# Nanobody replacements against an Astrithrvirus peptidase C51 domain-containing protein

Target, the Astrithrvirus peptidase C51 domain-containing protein (possibly one domain of it): MMHDKAAEYIGINAERKRGLMNYYNENCARFVKPSRRYYIKDGDNWCAMFTSVIANMYGLSPDQFPYEVSVGEQVKLARQMGIYTANMELAKPDDLIIFDWQGVNGWPDHVGFIKEIKNGVITTIEGNYKGTVGGRIIAMNSKFINGVIRL

Starting nanobody, numbered sequentially along the chain: QVQLQESGGGLVQAGGSLRLSCAASGGTSSIIYMAWFRQAPGKAREFAAGIYWISGSTDYEDSVKGRFTISRDNAKNTMYLQMNSLKPEDTAVYYCAAIKDGGSYFLFIEENYYYWGKGTQVTVSS

Every structure and binding outcome described here was computed, not measured.

## Y to G at position 52

The first mutant removed the side chain of Y52 in the nanobody's CDR2, which rested against target V121. Predicted binding was essentially unchanged, and the starting design remained the parent. G52 made no lasting contact, but binder I54 now reached V121, which may have compensated for the missing ring.

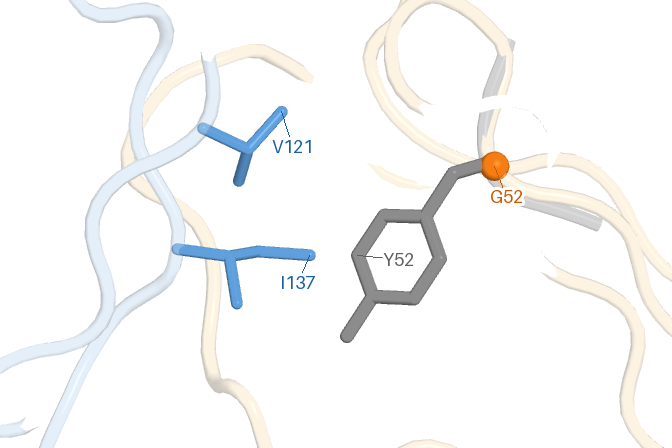
Y to G at position 52, with the old side chain in gray, the new residue in orange and target V121 and I137 in blue. Here and below, any dashes link polar atoms that lie close in one sampled model; some don't hold up in repeat predictions, and the text doesn't count them.

## G to T at position 103

G103 in CDR3 formed a backbone-to-backbone hydrogen bond with target I137, a strand residue. Threonine here was predicted to impair binding severely and was not kept. The mutant could not be placed reliably on the target. A β-branched side chain may crowd the interface or disfavor the backbone shape needed to pair with the strand.

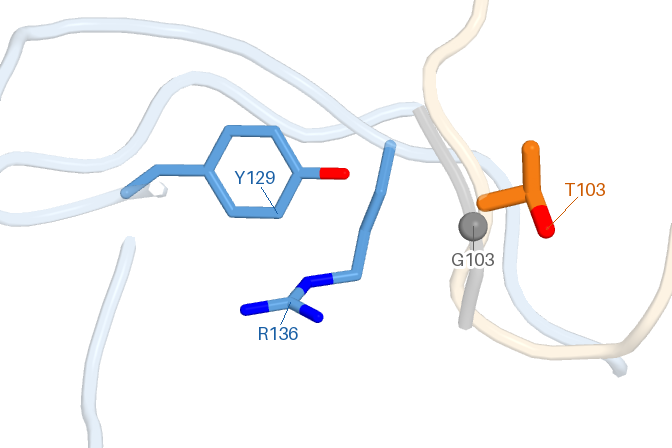
G to T at position 103, beside target Y129 and R136.

## D to E at position 101 and Y to W at position 105

In CDR3, D101 touched target I138 and hydrogen-bonded to S142 and the backbone of A139. Binder Y105 lay across target T123, I125, G135, R136 and I137, with its backbone bonded to that of G135. Enlarging both residues reduced predicted binding, so the parent stood. No dependable binding mode emerged. Glutamate may have overshot its partners, or tryptophan may have been too bulky, but the effects could not be separated.

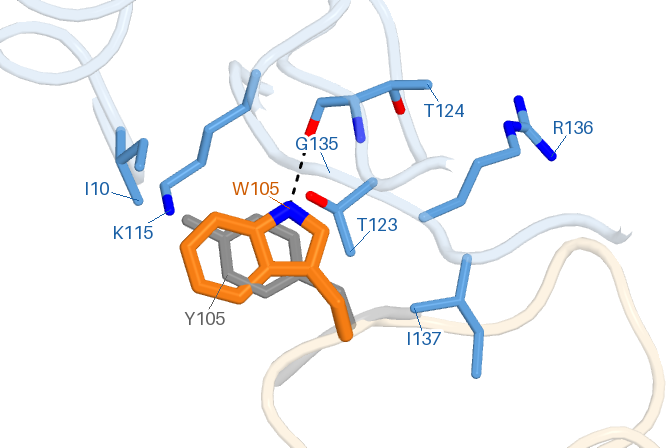
Y to W at position 105, with target residues including T123, G135, R136 and I137.

## I to V at position 99 and G to A at position 102

CDR3 residue I99 only grazed target I137, while the backbone of G102 hydrogen-bonded to target R136 and to the backbone of I137. The pair of replacements was predicted to weaken binding greatly and was dropped. The modelled complex was too uncertain to read. Given glycine's close approach to the strand, the added methyl group is the likelier cause, though it was not tested alone.

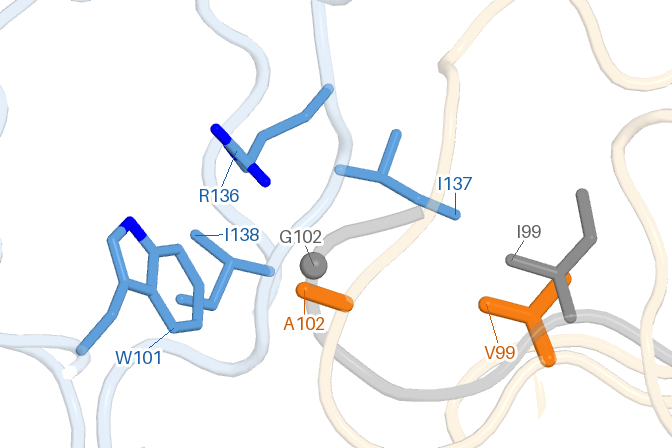
I to V at position 99 and G to A at position 102, near target W101, R136, I137 and I138.

## S to N at position 57 and Y to W at position 114

S57 in CDR2 lightly brushed target N119, and Y114 in CDR3 hydrogen-bonded to target K130. With both replaced, predicted binding was about the same, and the parent was retained. N57 formed a hydrogen bond to N119, W114 had no stable partner, and binder L107 came against target I137. These gains and losses may have cancelled out.

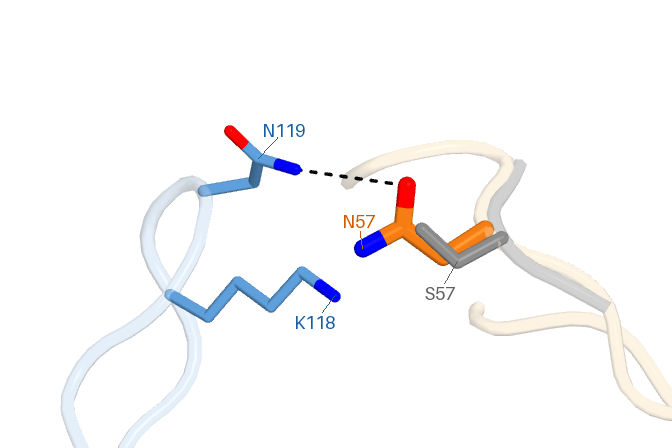
S to N at position 57, beside target K118 and N119.

## I to F at position 32 and G to F at position 102

I32 in CDR1 sat against target I137 and I138, and binder G102 used its backbone to bond with R136 and I137. Phenylalanine at both sites sharply reduced predicted binding, and neither was carried forward. The nanobody's placement became uncertain. A ring at position 102 could plausibly block the backbone's approach, although crowding at position 32 may also have contributed.

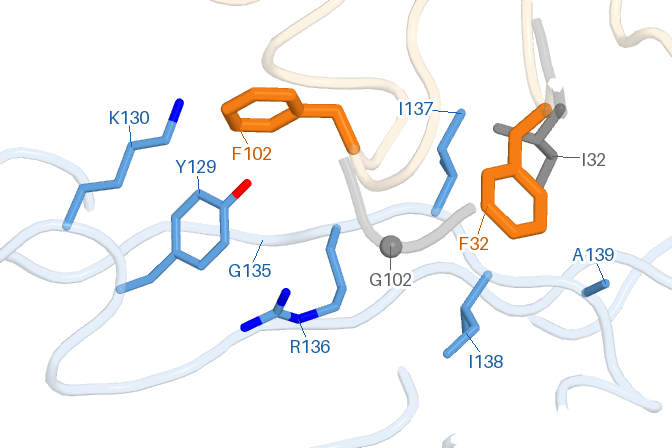
I to F at position 32 and G to F at position 102, overlaid on the parent's pose near target R136, I137 and I138.

## S to R at position 104 and Y to A at position 114

Both CDR3 residues made hydrogen bonds, S104 through its backbone to target Y129, and Y114 to target K130. The replacements were predicted to impair binding heavily and were discarded. There was no trustworthy complex to inspect. Arginine may have been too large, or repelled by target K130 and R136. The lost Y114 bond seems a weaker explanation, since the mutant carrying W114 had tolerated that loss.

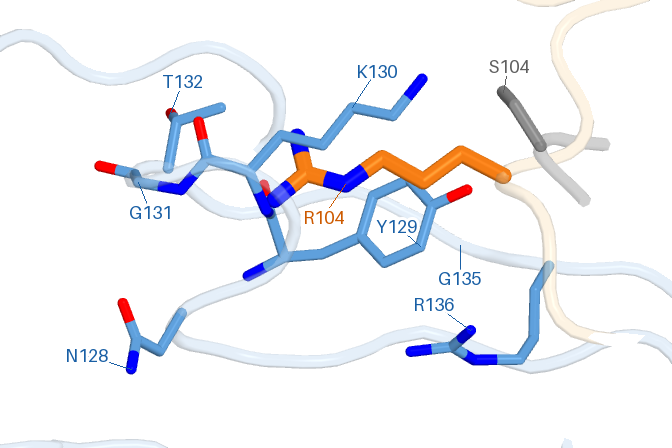
S to R at position 104, superimposed on the parent's pose near target Y129, K130 and R136.

## Y to H at position 52 and I to L at position 54

In CDR2, Y52 contacted target V121 and I54 contacted target A139. This mutant's predicted binding was reduced, leaving the parent in place. Its contacts could not be assigned with confidence. Because glycine had been tolerated at position 52, losing tyrosine is an incomplete explanation. Histidine's polarity or leucine's different branching may have suited this nonpolar patch poorly.

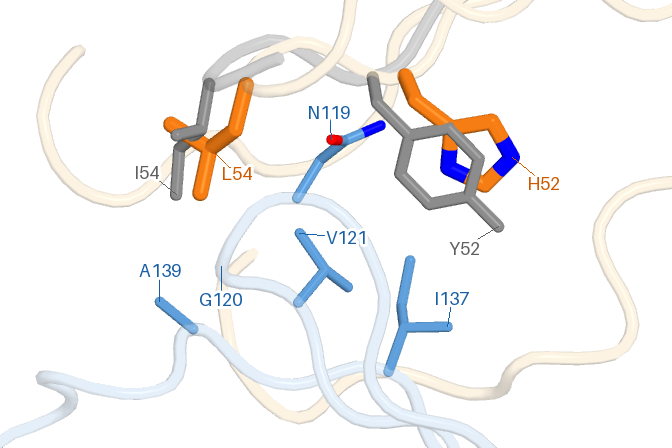
Y to H at position 52 and I to L at position 54, with target residues including V121, I137 and A139.

## G to S at position 103 and Y to F at position 105

Binder G103 paired with the backbone of target I137, while Y105 covered the strand surface around target T123 and G135. Adding a small side chain to the former and removing the latter's hydroxyl was predicted to weaken binding drastically. The mutant was set aside, having yielded no reliable pose. The earlier threonine result points toward the lost glycine, though phenylalanine's share is unknown.

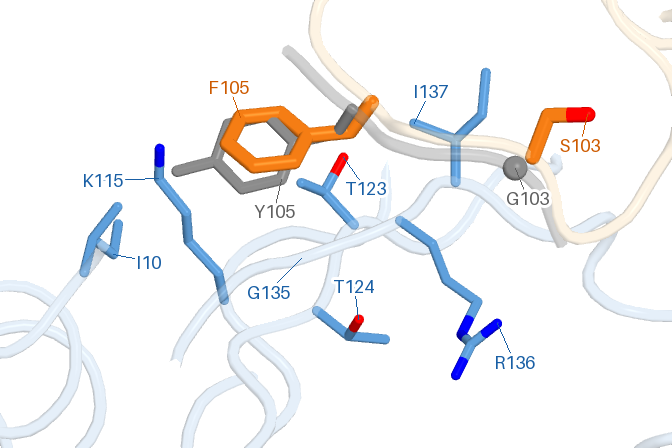
G to S at position 103 and Y to F at position 105, near target T123, G135, R136 and I137.

## K to R at position 100 and Y to L at position 105

K100 in CDR3 had no consistent target contact, whereas Y105 touched target T123, I125, G135, R136 and I137. Together the replacements were predicted to improve binding, and this mutant became the parent. R100 also lacked a steady partner. L105 kept the backbone bond to G135, but its packing narrowed to G135 and R136. The contacts do not explain the gain, and neither replacement can be credited alone.

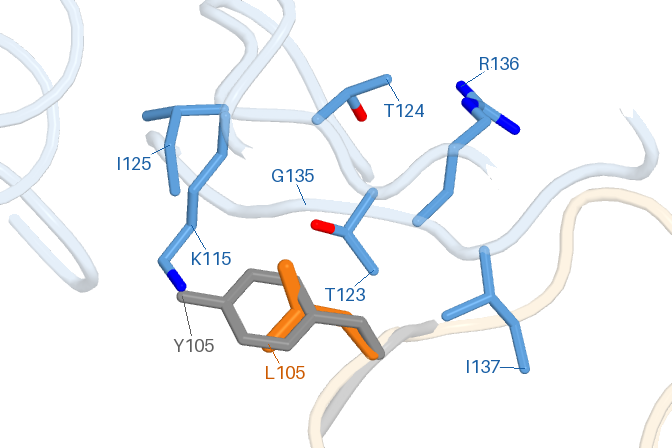
Y to L at position 105, with target residues including T123, I125, G135, R136 and I137.

## S to G at position 55

S55 in CDR2 leaned on N119 in a target loop. With glycine there, predicted binding was improved, and the replacement joined the parent. G55 scarcely met N119, but binder S57 now hydrogen-bonded to it, and I54 settled against target G120 and V121. The bond from binder Y114 to target K130 was lost. Glycine's small size and backbone freedom probably let its neighbors fit the target more closely.

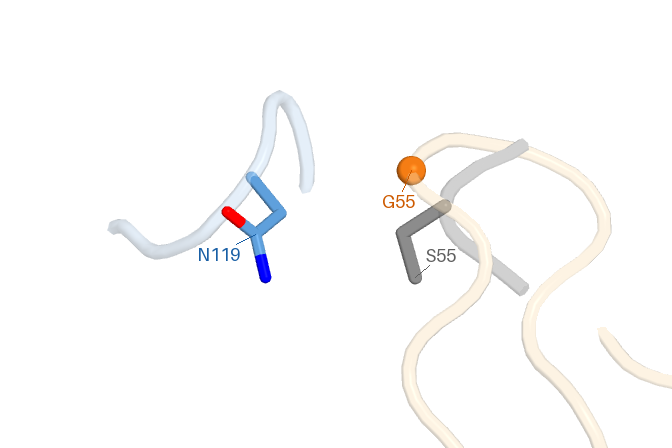
S to G at position 55, beside target N119.

## N to E at position 112

N112 in CDR3 had no regular partner on the target. Glutamate left predicted binding roughly unchanged and was not adopted. E112 did form a salt bridge with target K130, and binder I32, I99 and L105 gained contact with target V121, I137 and T123, respectively. The cost of stripping water from the charges may have offset their attraction, but why the extra packing brought no benefit is unclear.

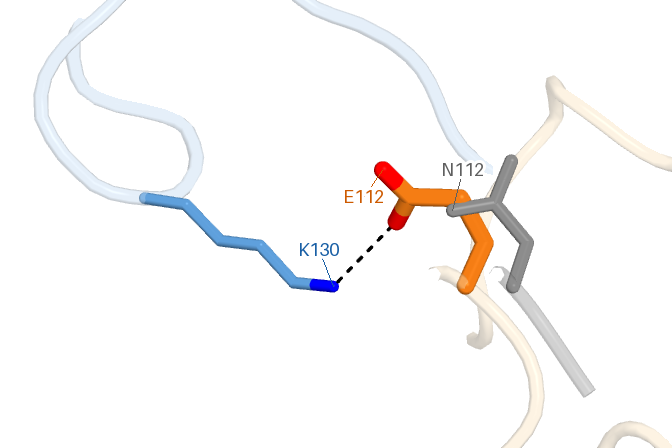
N to E at position 112, beside target K130.

## I to L at position 32 and I to T at position 109

In the current parent, I32 of CDR1 touched target I137, I138 and A139, while I109 of CDR3 made no persistent contact. The replacements were predicted to strengthen binding, and both were carried forward. L32 kept those contacts and added target V121. Binder I99 now pressed against I137 and L105 against target T123, while I54 left A139. Leucine may fit this hydrophobic surface better, although an indirect effect of T109, still without a steady contact, cannot be excluded.

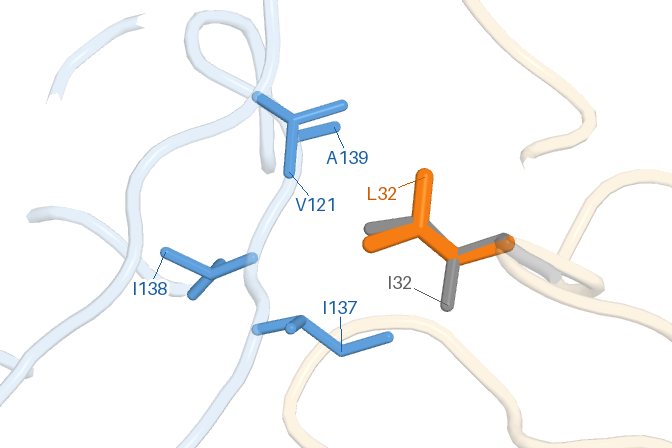
I to L at position 32, among target V121, I137, I138 and A139.

## G to K at position 55 and G to R at position 102

Binder G55 just skimmed target N119, and G102 made its backbone bonds to target R136 and I137. Long, positively charged side chains at both sites greatly reduced predicted binding, so the parent was kept. No convincing arrangement of the complex was found. Arginine may have clashed with or been repelled by R136, and lysine may have undone the closer fit of CDR2.

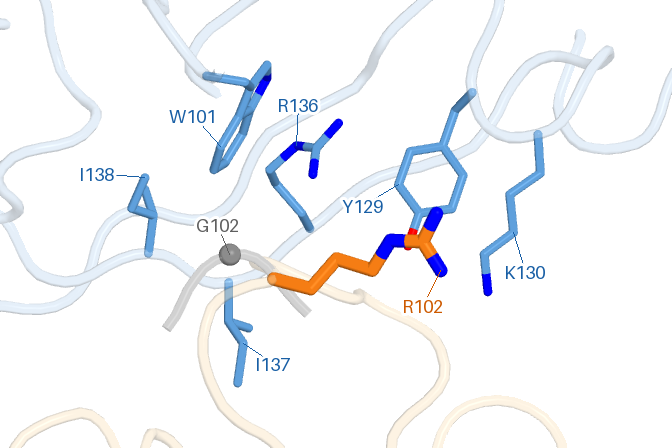
G to R at position 102, laid onto the parent's pose near target W101, R136, I137 and I138.

## I to D at position 99 and L to T at position 105

I99 lay against target I137, and L105 contacted target T123, G135 and R136 while pairing with the G135 backbone. Making both CDR3 residues polar was predicted to impair binding severely, and the mutant was dropped. Its pose was unresolved. A charge beside nonpolar I137 would probably be costly, and the shorter threonine may not cover the surface that leucine did.

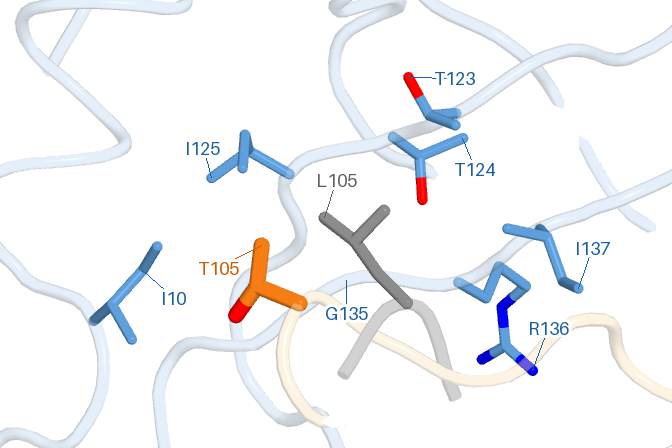
L to T at position 105, overlaid on the parent's pose near target T123, G135 and R136.

## Y to R at position 52 and R to Y at position 100

Binder Y52 by now rested on target V121 and I137, while R100 had no stable contact. Exchanging the two residue types was predicted to weaken binding greatly, and the parent stayed. The model gave no dependable contacts. Arginine at position 52 may have put charge against a hydrophobic patch, which the tolerated glycine did not, but tyrosine at position 100 could also have disturbed CDR3.

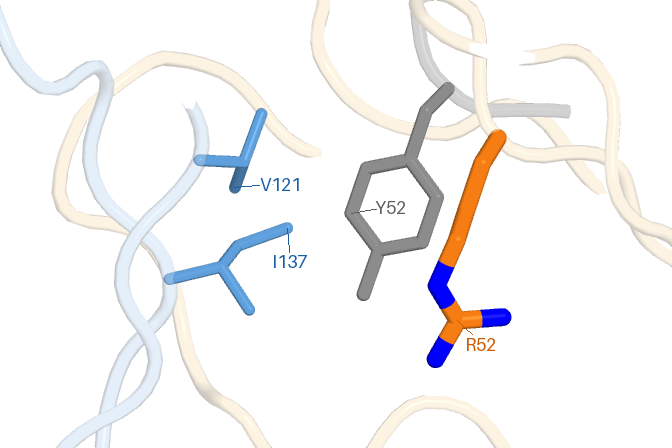
Y to R at position 52, beside target V121 and I137.

## G to Y at position 102 and G to I at position 103

Both CDR3 glycines bonded to the backbone of target I137, and G102 also bonded to target R136. With bulky residues in their place, predicted binding was sharply reduced, and neither was kept. The nanobody could not be positioned with confidence. As in the other mutants at these sites, side chains probably obstructed the backbone pairing.

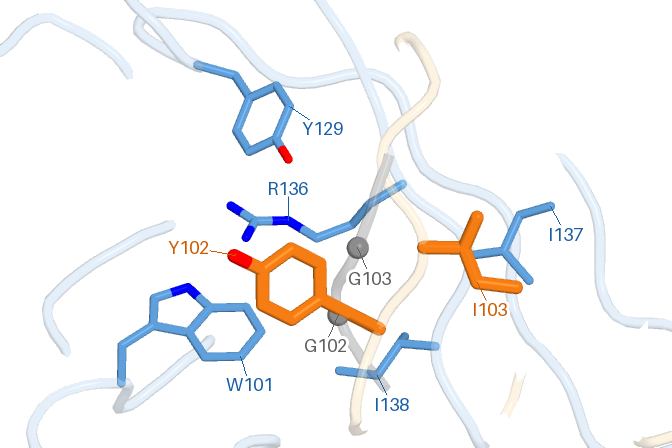
G to Y at position 102 and G to I at position 103, near target W101, Y129, R136, I137 and I138.

## The resulting design

The best design combined I to L at position 32, S to G at position 55, K to R at position 100, Y to L at position 105 and I to T at position 109. Its predicted binding was greatly improved over the start, and its interface was modelled with confidence.

Final sequence: QVQLQESGGGLVQAGGSLRLSCAASGGTSSILYMAWFRQAPGKAREFAAGIYWIGGSTDYEDSVKGRFTISRDNAKNTMYLQMNSLKPEDTAVYYCAAIRDGGSLFLFTEENYYYWGKGTQVTVSS

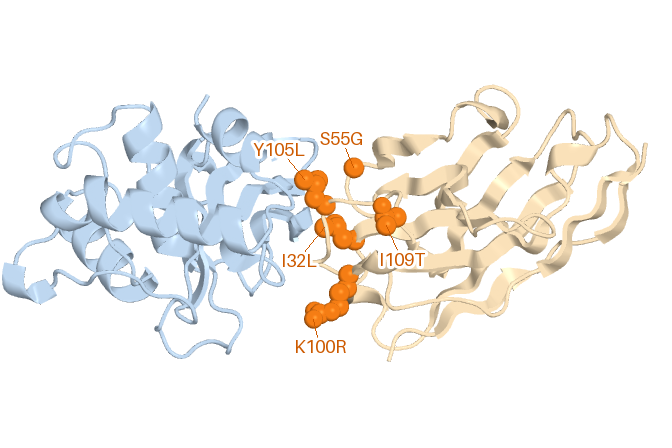
The whole final complex, with the target in pale blue, the binder in pale orange and side chains that differ from the start as orange spheres.

## What the predictions favor

The predictions favored a CDR3 whose backbone paired with the target strand at G135 and I137. Glycine at binder positions 102 and 103 appeared central, since every mutant that replaced either had far weaker predicted binding, although only position 103 was changed alone. Around them, binder D101 bonded to target A139 and S142, S104 bonded through its backbone to target Y129, and F106 touched target I10. Leucine or tyrosine served at position 105, with leucine in the best design.

Nonpolar side chains covered the target patch around V121 and I137, supplied by binder L32, I54, I99 and the dispensable ring of Y52. Glycine was favored over serine at position 55, with binder S57 bonding to target N119. Polar contacts to target K130 appeared to matter little.

The predictions argue against any side chain at binder positions 102 and 103. More tentatively, because these replacements came in pairs, they argue against charge at positions 52 and 99, arginine at 104, a longer acid at 101, and tryptophan or threonine at 105.